Interviewer: The target is the alpha subunit of protocatechuate 3,4-dioxygenase from Pseudomonadota.

Target sequence: MKIDKKGFNLKNSKNILDETPFQTAGPFLHIGCMPNKIKINNLYKNDLGEVPFKNKNEIEMIIIEGSVFDGNGIALDDVMLETWQCDEKGQFFEDNGFARFIPDKLTKQFKLFTVKPGQVENLDGKNQSPHICLLISSRGLNMTLNTRIYFEGDDLINDPILSMVKNNKGNIDSLVAKKIKKNVYVFDVFLQGDKETVFFDI

Starting nanobody, numbered sequentially: QVQLQESGGGLVQPGGSLRLSCAASGSISSFSLMGWYRQPPGKQREWVATIFGTGSTLYADSVKGRFAISRDNAKNTVYLQMNDLKPEDTAVYYCNAYKNRKDSWGQGTQVTVSS

Structure prediction before any mutation:
């Protein structure tokens, strides 16, 4: 089920990309993007909350703030966000790195308190830039959208997923969280409109 | 908007200690982070320490092991305990709070480390 580009209506809206980059052969299967699907299904029973890494007192923490906007620019509070990431060293764990949260009812903003993920090394030499996998679901509509959060200031040129987005004429900037101050990034999701976030077909 | 008021600055000898306080006009539990910055004479403002809404803390390398940031949510106050003070710690110290994409700043308190 996809979101209509002209409004927040669940019609024949199309994701920008025809195939999911997570499920292409090779490194994504080895670095945790595909195991996310199996582990995320198991974790749906046991919400991990908004802090995917606990006991990280001596590691630089970051805050990712944002809102999910419909096609009319209205911030939504009836969506659920789920994230998956490696730790600061680029390592994935079975029992860490997941978060599930909803926007605040008053401010319509979500907050994620995490560590900045490290670069993900691949066996084939195509390293992925630091990123967080993001799933957005409507609680009442059984809709799921897949995207990624990259970070302003990182070297993004050699990331294979962003290269595929560019080759399919996707807006790379829609996947890059803006650093607004030390330790704080903003990542707004636009379900439709001129600023529409790139979503991946899964 | 939230008002921040620093206190506890003053003149201290090298090796001495001071505790700075930052009282907020509203609940500090709602801020994503709070922290301390300082502006040494003739220099740009520089970061000193941060406390996140989760309670996690971070420090600039120049103050690690000597300074400690903490908070008391019931008193809506953030503290900076400064130990083993050095002449290079002389600065105006500012409290900062961040919420909803906006910074709030106090007016600053002078710390002078001199014999």
């Amino acid at each position: 089920m996809k979101i209509d580009k002209k409004g927040f209506n669940l019609k024949n809206s199309k994701n920008i990309l025809d195939e999911t980059p997570f499920q292409t052969a090779g490194p994504f299967l080895h670095i945790g993007c595909m195991p996310n699907k199996i582990k995320i299904n198991n974790l749906y029973k046991n919400d991990l909350g908004e802090v995917p890494f606990k006991n990280k007192n001596e590691i630089e923490m970051i805050i990712i703030e944002g809102s999910v906007f419909d096609g009319n620019g209205i911030a939504l509070d009836d969506v659920m966000l789920e994230t998956w990431q490696c730790d600061e060293k680029g390592q994935f764990f079975e029992d860490n790195g997941f978060a599930r949260f909803i926007p605040d009812k008053l401010t319509k903003q979500f907050k994620l308190f995490t560590v900045k993920p490290g670069q993900v090394e691949n066996l084939d030499g195509k390293n992925q830039s630091p990123h967080i996998c993001l799933l957005i679901s409507s609680r009442g509509l059984n809709m799921t959208l897949n995207t990624r959060i990259y970070f302003e200031g990182d070297d993004l040129i050699n990331d294979p997923i962003l290269s595929m987005v560019k080759n399919n004429k996707g807006n790379i900037d829609s996947l890059v969280a803006k650093k607004i101050k030390k330790n704080v990034y903003v990542f707004d999701v636009f379900l439709q409109g001129d600023k529409e976030t790139v979503f991946f077909d899964i | 908007q939230v008002q921040l008021q620093e206190s506890g600055g003053g003149l201290v000898q090298p090796g001495g200690s001071l505790r700075l306080s930052c009282a907020a006009s509203g609940s500090i539990s709602s801020f994503s982070l709070m922290g301390w910055y300082r502006q040494p004479p003739g220099k740009q403002r520089e970061w000193v320490a941060t406390i996140f809404g989760t309670g996690s803390t971070l420090y600039a390398d120049s103050v690690k092991g000597r300074f400690a940031i903490s908070r008391d949510n019931a008193k809506n106050t953030v503290y900076l305990q400064m130990n083993d003070l050095k002449p290079e710690d002389t600065a105006v110290y500012y409290c900062n709070a961040y919420k909803n994409r906006k910074d709030s700043w106090g007016q600053g308190t002078q710390v002078t480390v001199s014999s």

Designer: Every structure and binding effect here is predicted, not measured.

Interviewer: The first trial is Y98R, in the binder's CDR3. Where does it land relative to the starting design, our incumbent?

Designer: Far below it, with no reliable pose predicted. Tyr98 hydrogen-bonds to target Glu65 and lies against Ile180, Lys181 and Val184. Arginine could pair with the glutamate, but in this setting apparently cannot replace the ring.

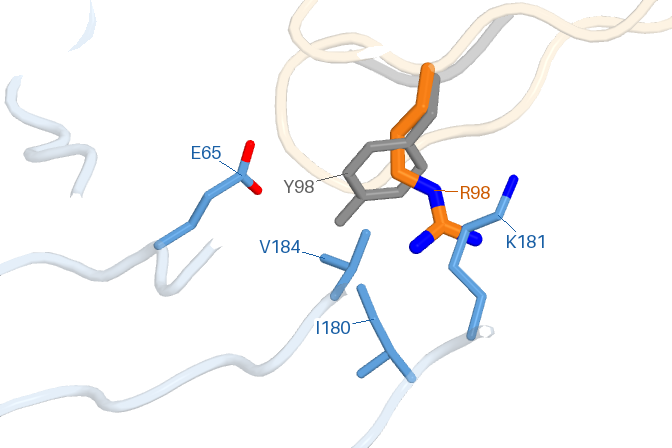
Y98R overlaid on the earlier pose near target Glu65, Ile180, Lys181 and Val184, with the old side chain gray, the new orange and target residues blue. Only one of the repeated predictions is pictured each time, with dashes for its possible hydrogen bonds; some don't hold up in repeat predictions, and the text doesn't count them.

Interviewer: Is Y98S likely to gain or lose affinity?

Designer: Likely to lose a great deal, and its placement is uncertain. Serine keeps a hydroxyl but is probably too short to reach the tyrosine's partners.

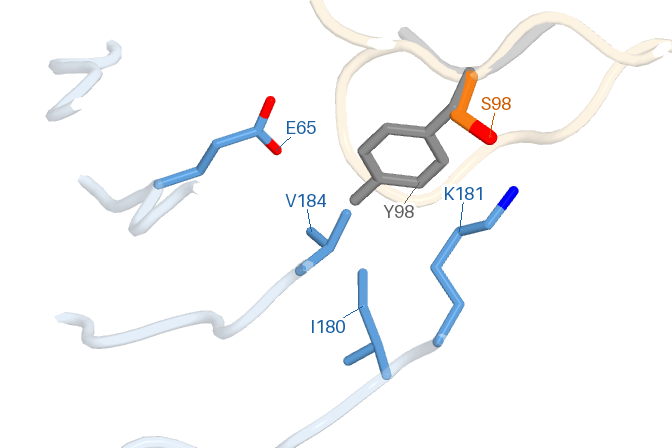
Y98S overlaid on the earlier pose near target Glu65 and Val184.

Interviewer: Does S56I in CDR2, together with Y98R, compromise binding?

Designer: Yes, severely, in the prediction. Ser56 only grazes target Asn57 and Met61. With isoleucine there, the Arg98 variant still finds no convincing pose.

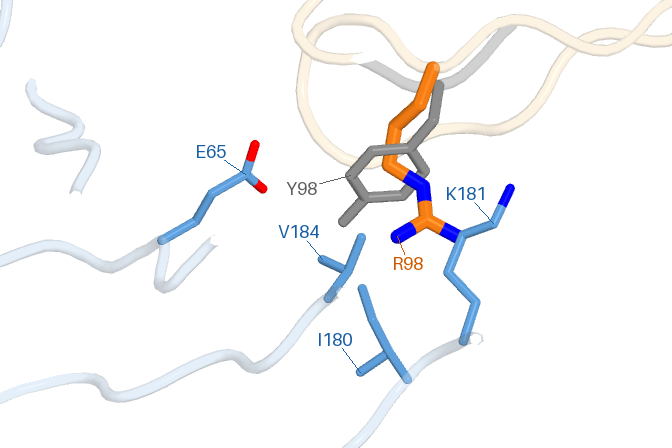
Y98R overlaid on the earlier pose near target Glu65 and Ile180.

Interviewer: How would L58N in CDR2, with Y98R, change engagement?

Designer: It is predicted to weaken sharply. Leu58 rests against target Glu60, but no dependable pose shows what asparagine does. Since Y98R alone fares as poorly, this says little about L58N.

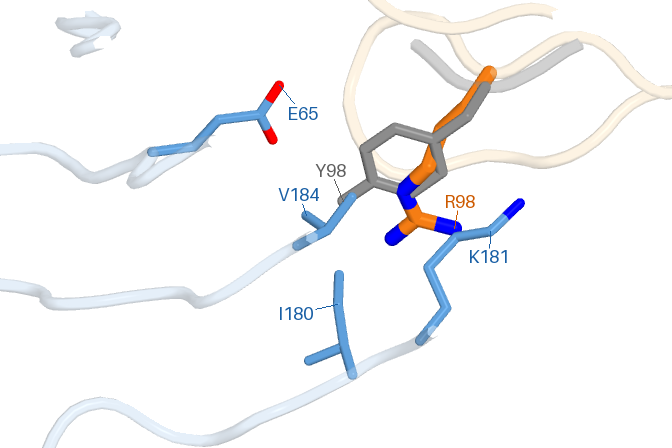
Y98R overlaid on the earlier pose near target Glu65 and Lys181.

Interviewer: Is Y98L with R101M an improvement?

Designer: No, a large predicted step backward, without a trustworthy pose. These hydrophobic CDR3 replacements can make neither Tyr98's hydrogen bond to target Glu65 nor Arg101's salt bridge to target Asp188. Either loss could matter.

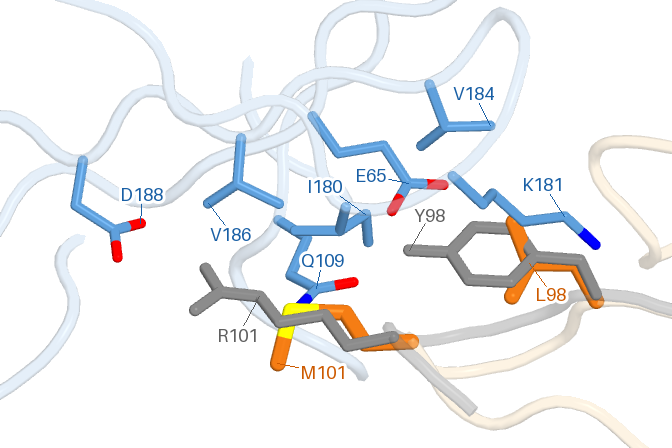
Y98L and R101M overlaid on the earlier pose near target Glu65, Val186 and Asp188.

Interviewer: Where does T57L, in CDR2, land?

Designer: Above the incumbent in the prediction, so it carries forward. Thr57 brushes target Asn57, and leucine merely brushes target Glu58. These contacts don't explain the gain.

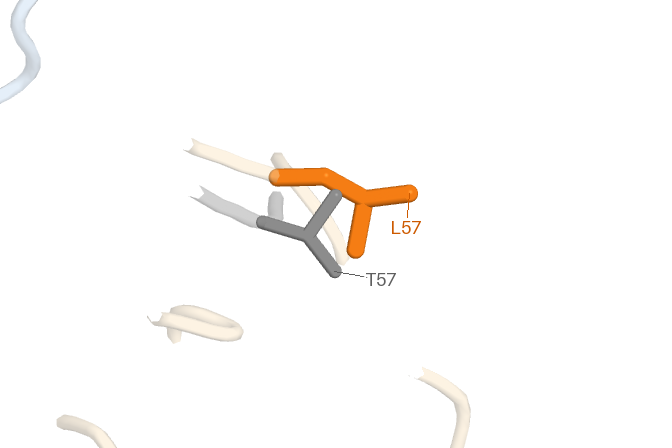
T57L, with no target residue close enough to draw.

Interviewer: Would F52L with L58W, both in CDR2, gain or lose affinity?

Designer: They are expected to lose heavily. Leu52 keeps the phenylalanine's contacts with target Met61 and Ile63 but loses Asn183. Trp58 spreads beyond target Glu60 to Glu58 and Ile59. Reduced reach at 52 or a bulky ring beside acidic residues might be responsible.

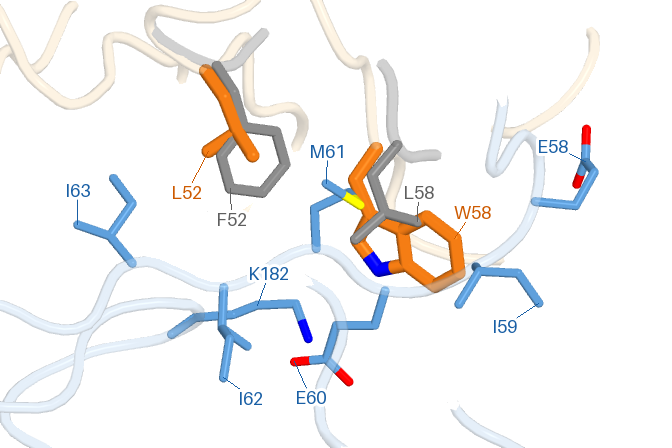
F52L and L58W with target residues Glu58 through Ile63.

Interviewer: Does L58N alone compromise binding?

Designer: No, it's a predicted improvement and joins the incumbent. Where leucine lay against target Glu60, asparagine contacts Met61 and hydrogen-bonds to its backbone, plausibly anchoring CDR2 as a hydrocarbon side chain cannot. Binder Thr50 also gains a hydrogen bond to target Asn183, Phe52 reaches target Ile62 and Leu33 reaches target Val184, while Ser32 leaves target Phe113.

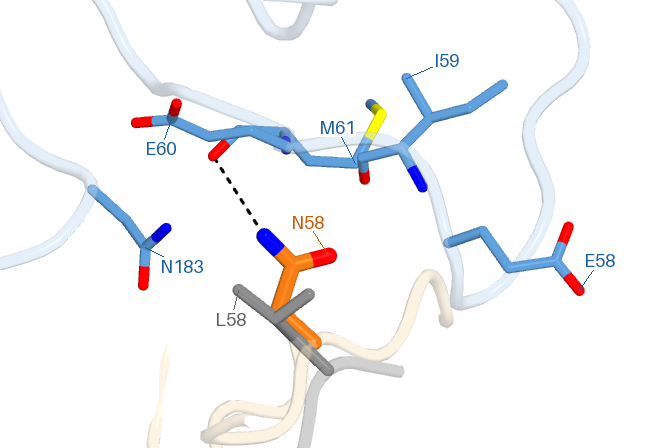
L58N with target Glu60, Met61 and Asn183.

Interviewer: How would S32D in CDR1, with Y98R, change engagement?

Designer: It strengthens in the model, and both mutations carry forward. Ser32 hydrogen-bonded to target Glu65 and Lys111. Aspartate forms a salt bridge with Lys111 and touches Ile63, though it sits near Glu65's like charge. Arg98 gives up the tyrosine's Ile180 and Lys181 contacts, keeps Val184 and forms a salt bridge with Glu65, perhaps offsetting that repulsion.

Binder Asn100 gains a hydrogen bond to target Lys111, and Arg101 reaches target Glu65 and Gln109, while binder Leu33 and Asp103 lose some packing. So arginine can suit position 98, but the earlier Y98R variants lacked both Asp32 and Leu57, and no single mutation earns the credit.

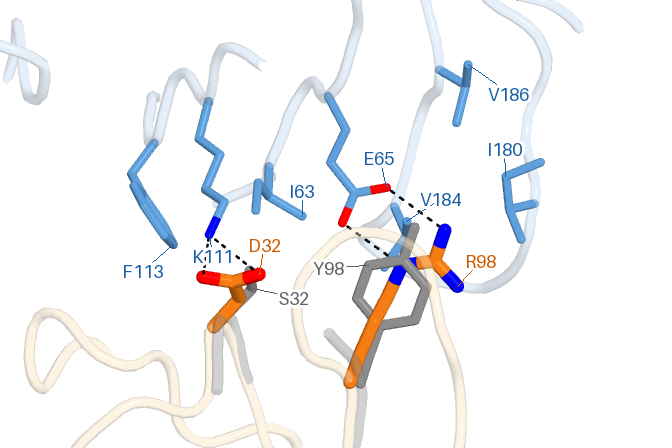
S32D and Y98R with target Ile63, Glu65, Lys111 and Val184.

Interviewer: Is T54D in CDR2, with D103Q in CDR3, an improvement?

Designer: No, it's predicted to be far worse, with no settled pose. Aspartate puts a charge where Thr54 meets target Phe113, and glutamine removes the charge that pairs Asp103 with target Lys181. Both could hurt.

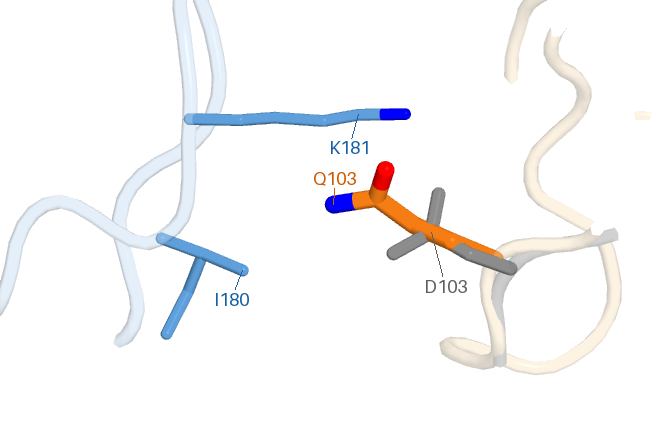
D103Q overlaid on the earlier pose near target Ile180 and Lys181.

Interviewer: Where does T50H in CDR2, with N96Y in CDR3, land?

Designer: On par in the prediction, so the incumbent stays. His50 preserves the hydrogen bond to target Asn183 and adds contact with Lys182. Tyr96 trades a hydrogen bond to target Lys181 for packing against it, joined by binder Tyr37. The exchanges may cancel.

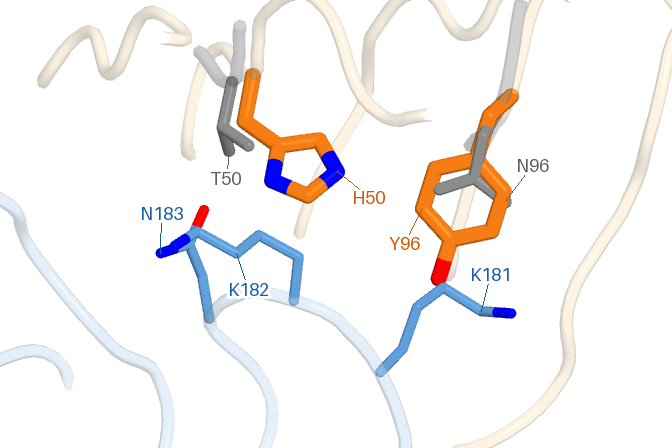
T50H and N96Y with target Lys181, Lys182 and Asn183.

Interviewer: Is N96K with R98H likely to gain or lose affinity?

Designer: Likely to lose substantially, and the pose is unreliable. Lysine brings a like charge toward Asn96's partner, target Lys181. Histidine, shorter and mostly neutral, probably forfeits the salt bridge to target Glu65. Their effects can't be separated.

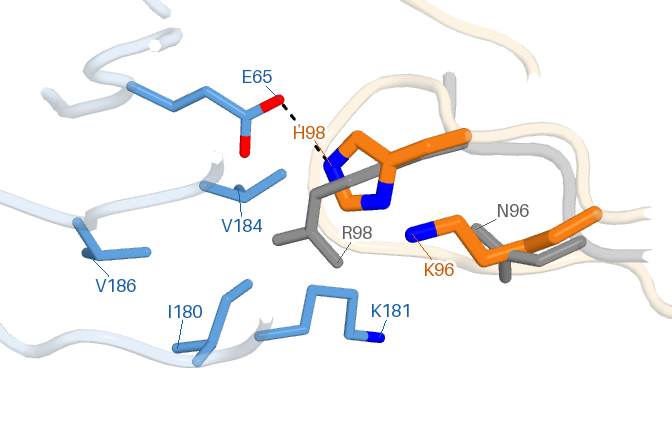
N96K and R98H with target Glu65, Lys181 and Val184.

Interviewer: Does S56T with R101F compromise binding?

Designer: Yes, badly, with no credible pose computed. Ser56 now hydrogen-bonds to target Asn55 and touches Met61, which threonine could in principle do. Phenylalanine cannot replace Arg101's salt bridge to target Asp188, making it the likelier cause, though it isn't isolated.

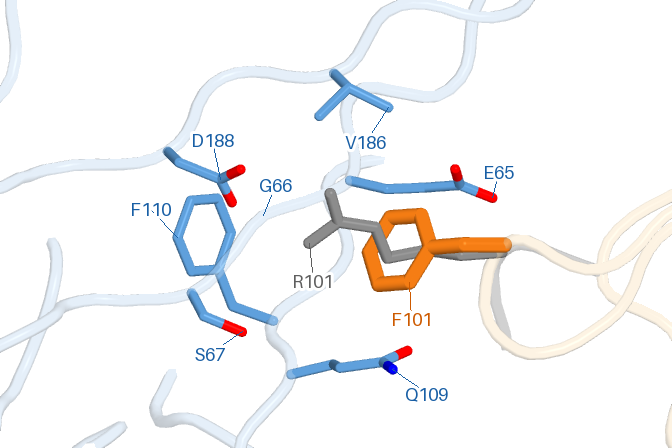
R101F overlaid on the earlier pose near target Glu65, Gln109 and Asp188.

Interviewer: How would S56I alone change engagement?

Designer: Predicted engagement is about unchanged, so it isn't kept. Isoleucine loses the hydrogen bond to target Asn55 but lies against target Lys56 and Met61. Binder Asn58 leaves target Glu60 and bonds to the backbone of target Ile59, which may help compensate.

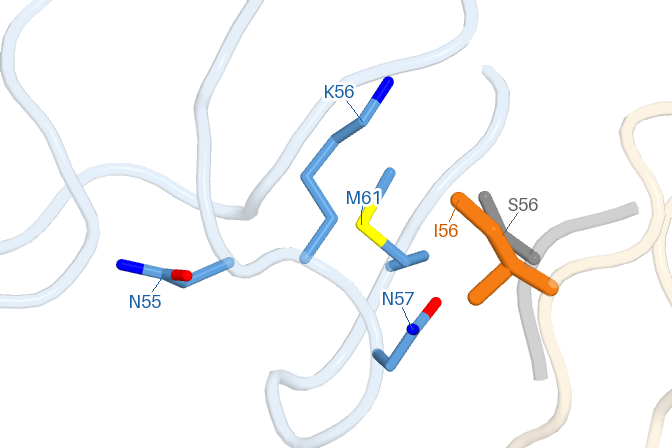
S56I with target Asn55, Lys56 and Met61.

Interviewer: Is F52M an improvement?

Designer: No, it's predicted to be on par, and Phe52 stays. Methionine retains the contacts with target Met61, Ile62, Phe113 and Asn183 and adds Ile63. A long, flexible hydrophobic side chain apparently serves as well as the ring.

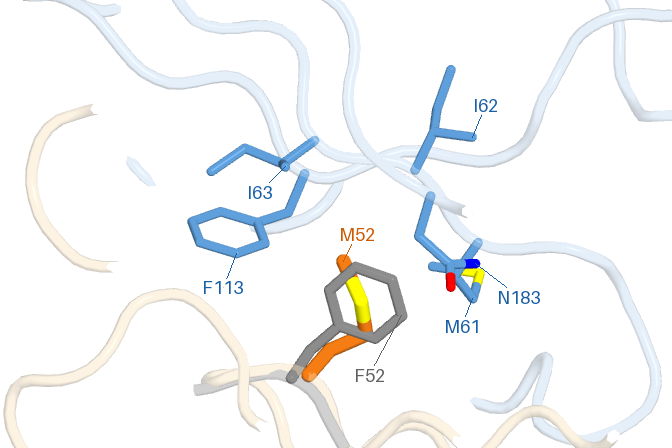
F52M with target Met61, Ile62, Ile63, Phe113 and Asn183.

Interviewer: Where does L33K, in CDR1, land?

Designer: Far below the incumbent, in a different predicted pose. Leu33 only skims target Ile63, Lys181 and Val184. Lysine instead pairs with target Glu58 and bonds to the backbone of target Asn57. The original, partly hydrophobic and partly positive surroundings probably disfavor it.

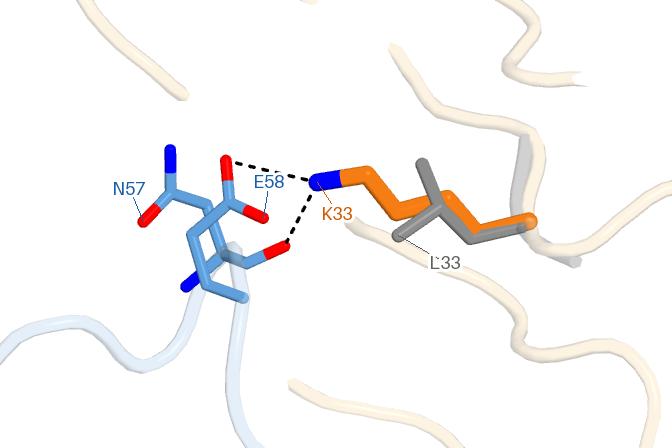
L33K with target Asn57 and Glu58, the old binder overlaid on the new pose.

Interviewer: Would D103W gain or lose affinity?

Designer: It is expected to lose a lot, with no clear pose. Tryptophan removes the salt bridge to target Lys181 and adds bulk. As a lone mutation, it shows that this position matters, probably through its charge.

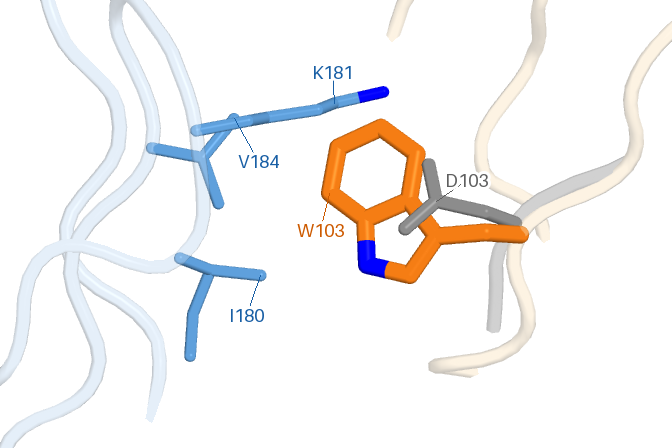
D103W overlaid on the earlier pose near target Ile180, Lys181 and Val184.

Interviewer: Which design is best overall?

Designer: The one carrying S32D, T57L, L58N and Y98R. It is predicted to bind far better than the start, with a confidently modelled interface.

Its sequence: QVQLQESGGGLVQPGGSLRLSCAASGSISSFDLMGWYRQPPGKQREWVATIFGTGSLNYADSVKGRFAISRDNAKNTVYLQMNDLKPEDTAVYYCNARKNRKDSWGQGTQVTVSS

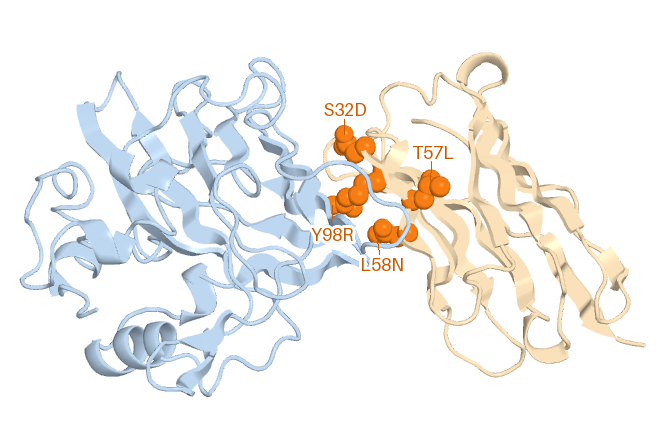
The whole final complex, target pale blue and binder pale orange, with side chains that differ from the start as orange spheres.

Interviewer: What does this target want from a binder?

Designer: The predictions favor matched charges: binder Asp32 to target Lys111, Arg98 to Glu65, Arg101 to Asp188 and Asp103 to Lys181. Arginine at 98 is favored only alongside the other retained mutations; without them, tyrosine does far better.

In CDR2, they favor phenylalanine or methionine at 52 over the target's Met61, Ile62 and Phe113, asparagine at 58 for the Met61 backbone, and a hydrogen-bonding side chain at 50 for Asn183. Leu57 helps for unclear reasons, while 56 accepts serine or isoleucine.

They disfavor lysine at 33, serine at 98 and tryptophan at 103. On evidence from paired mutations only, they also caution against uncharged residues at 101, lysine at 96, aspartate at 54, and leucine at 52 with tryptophan at 58.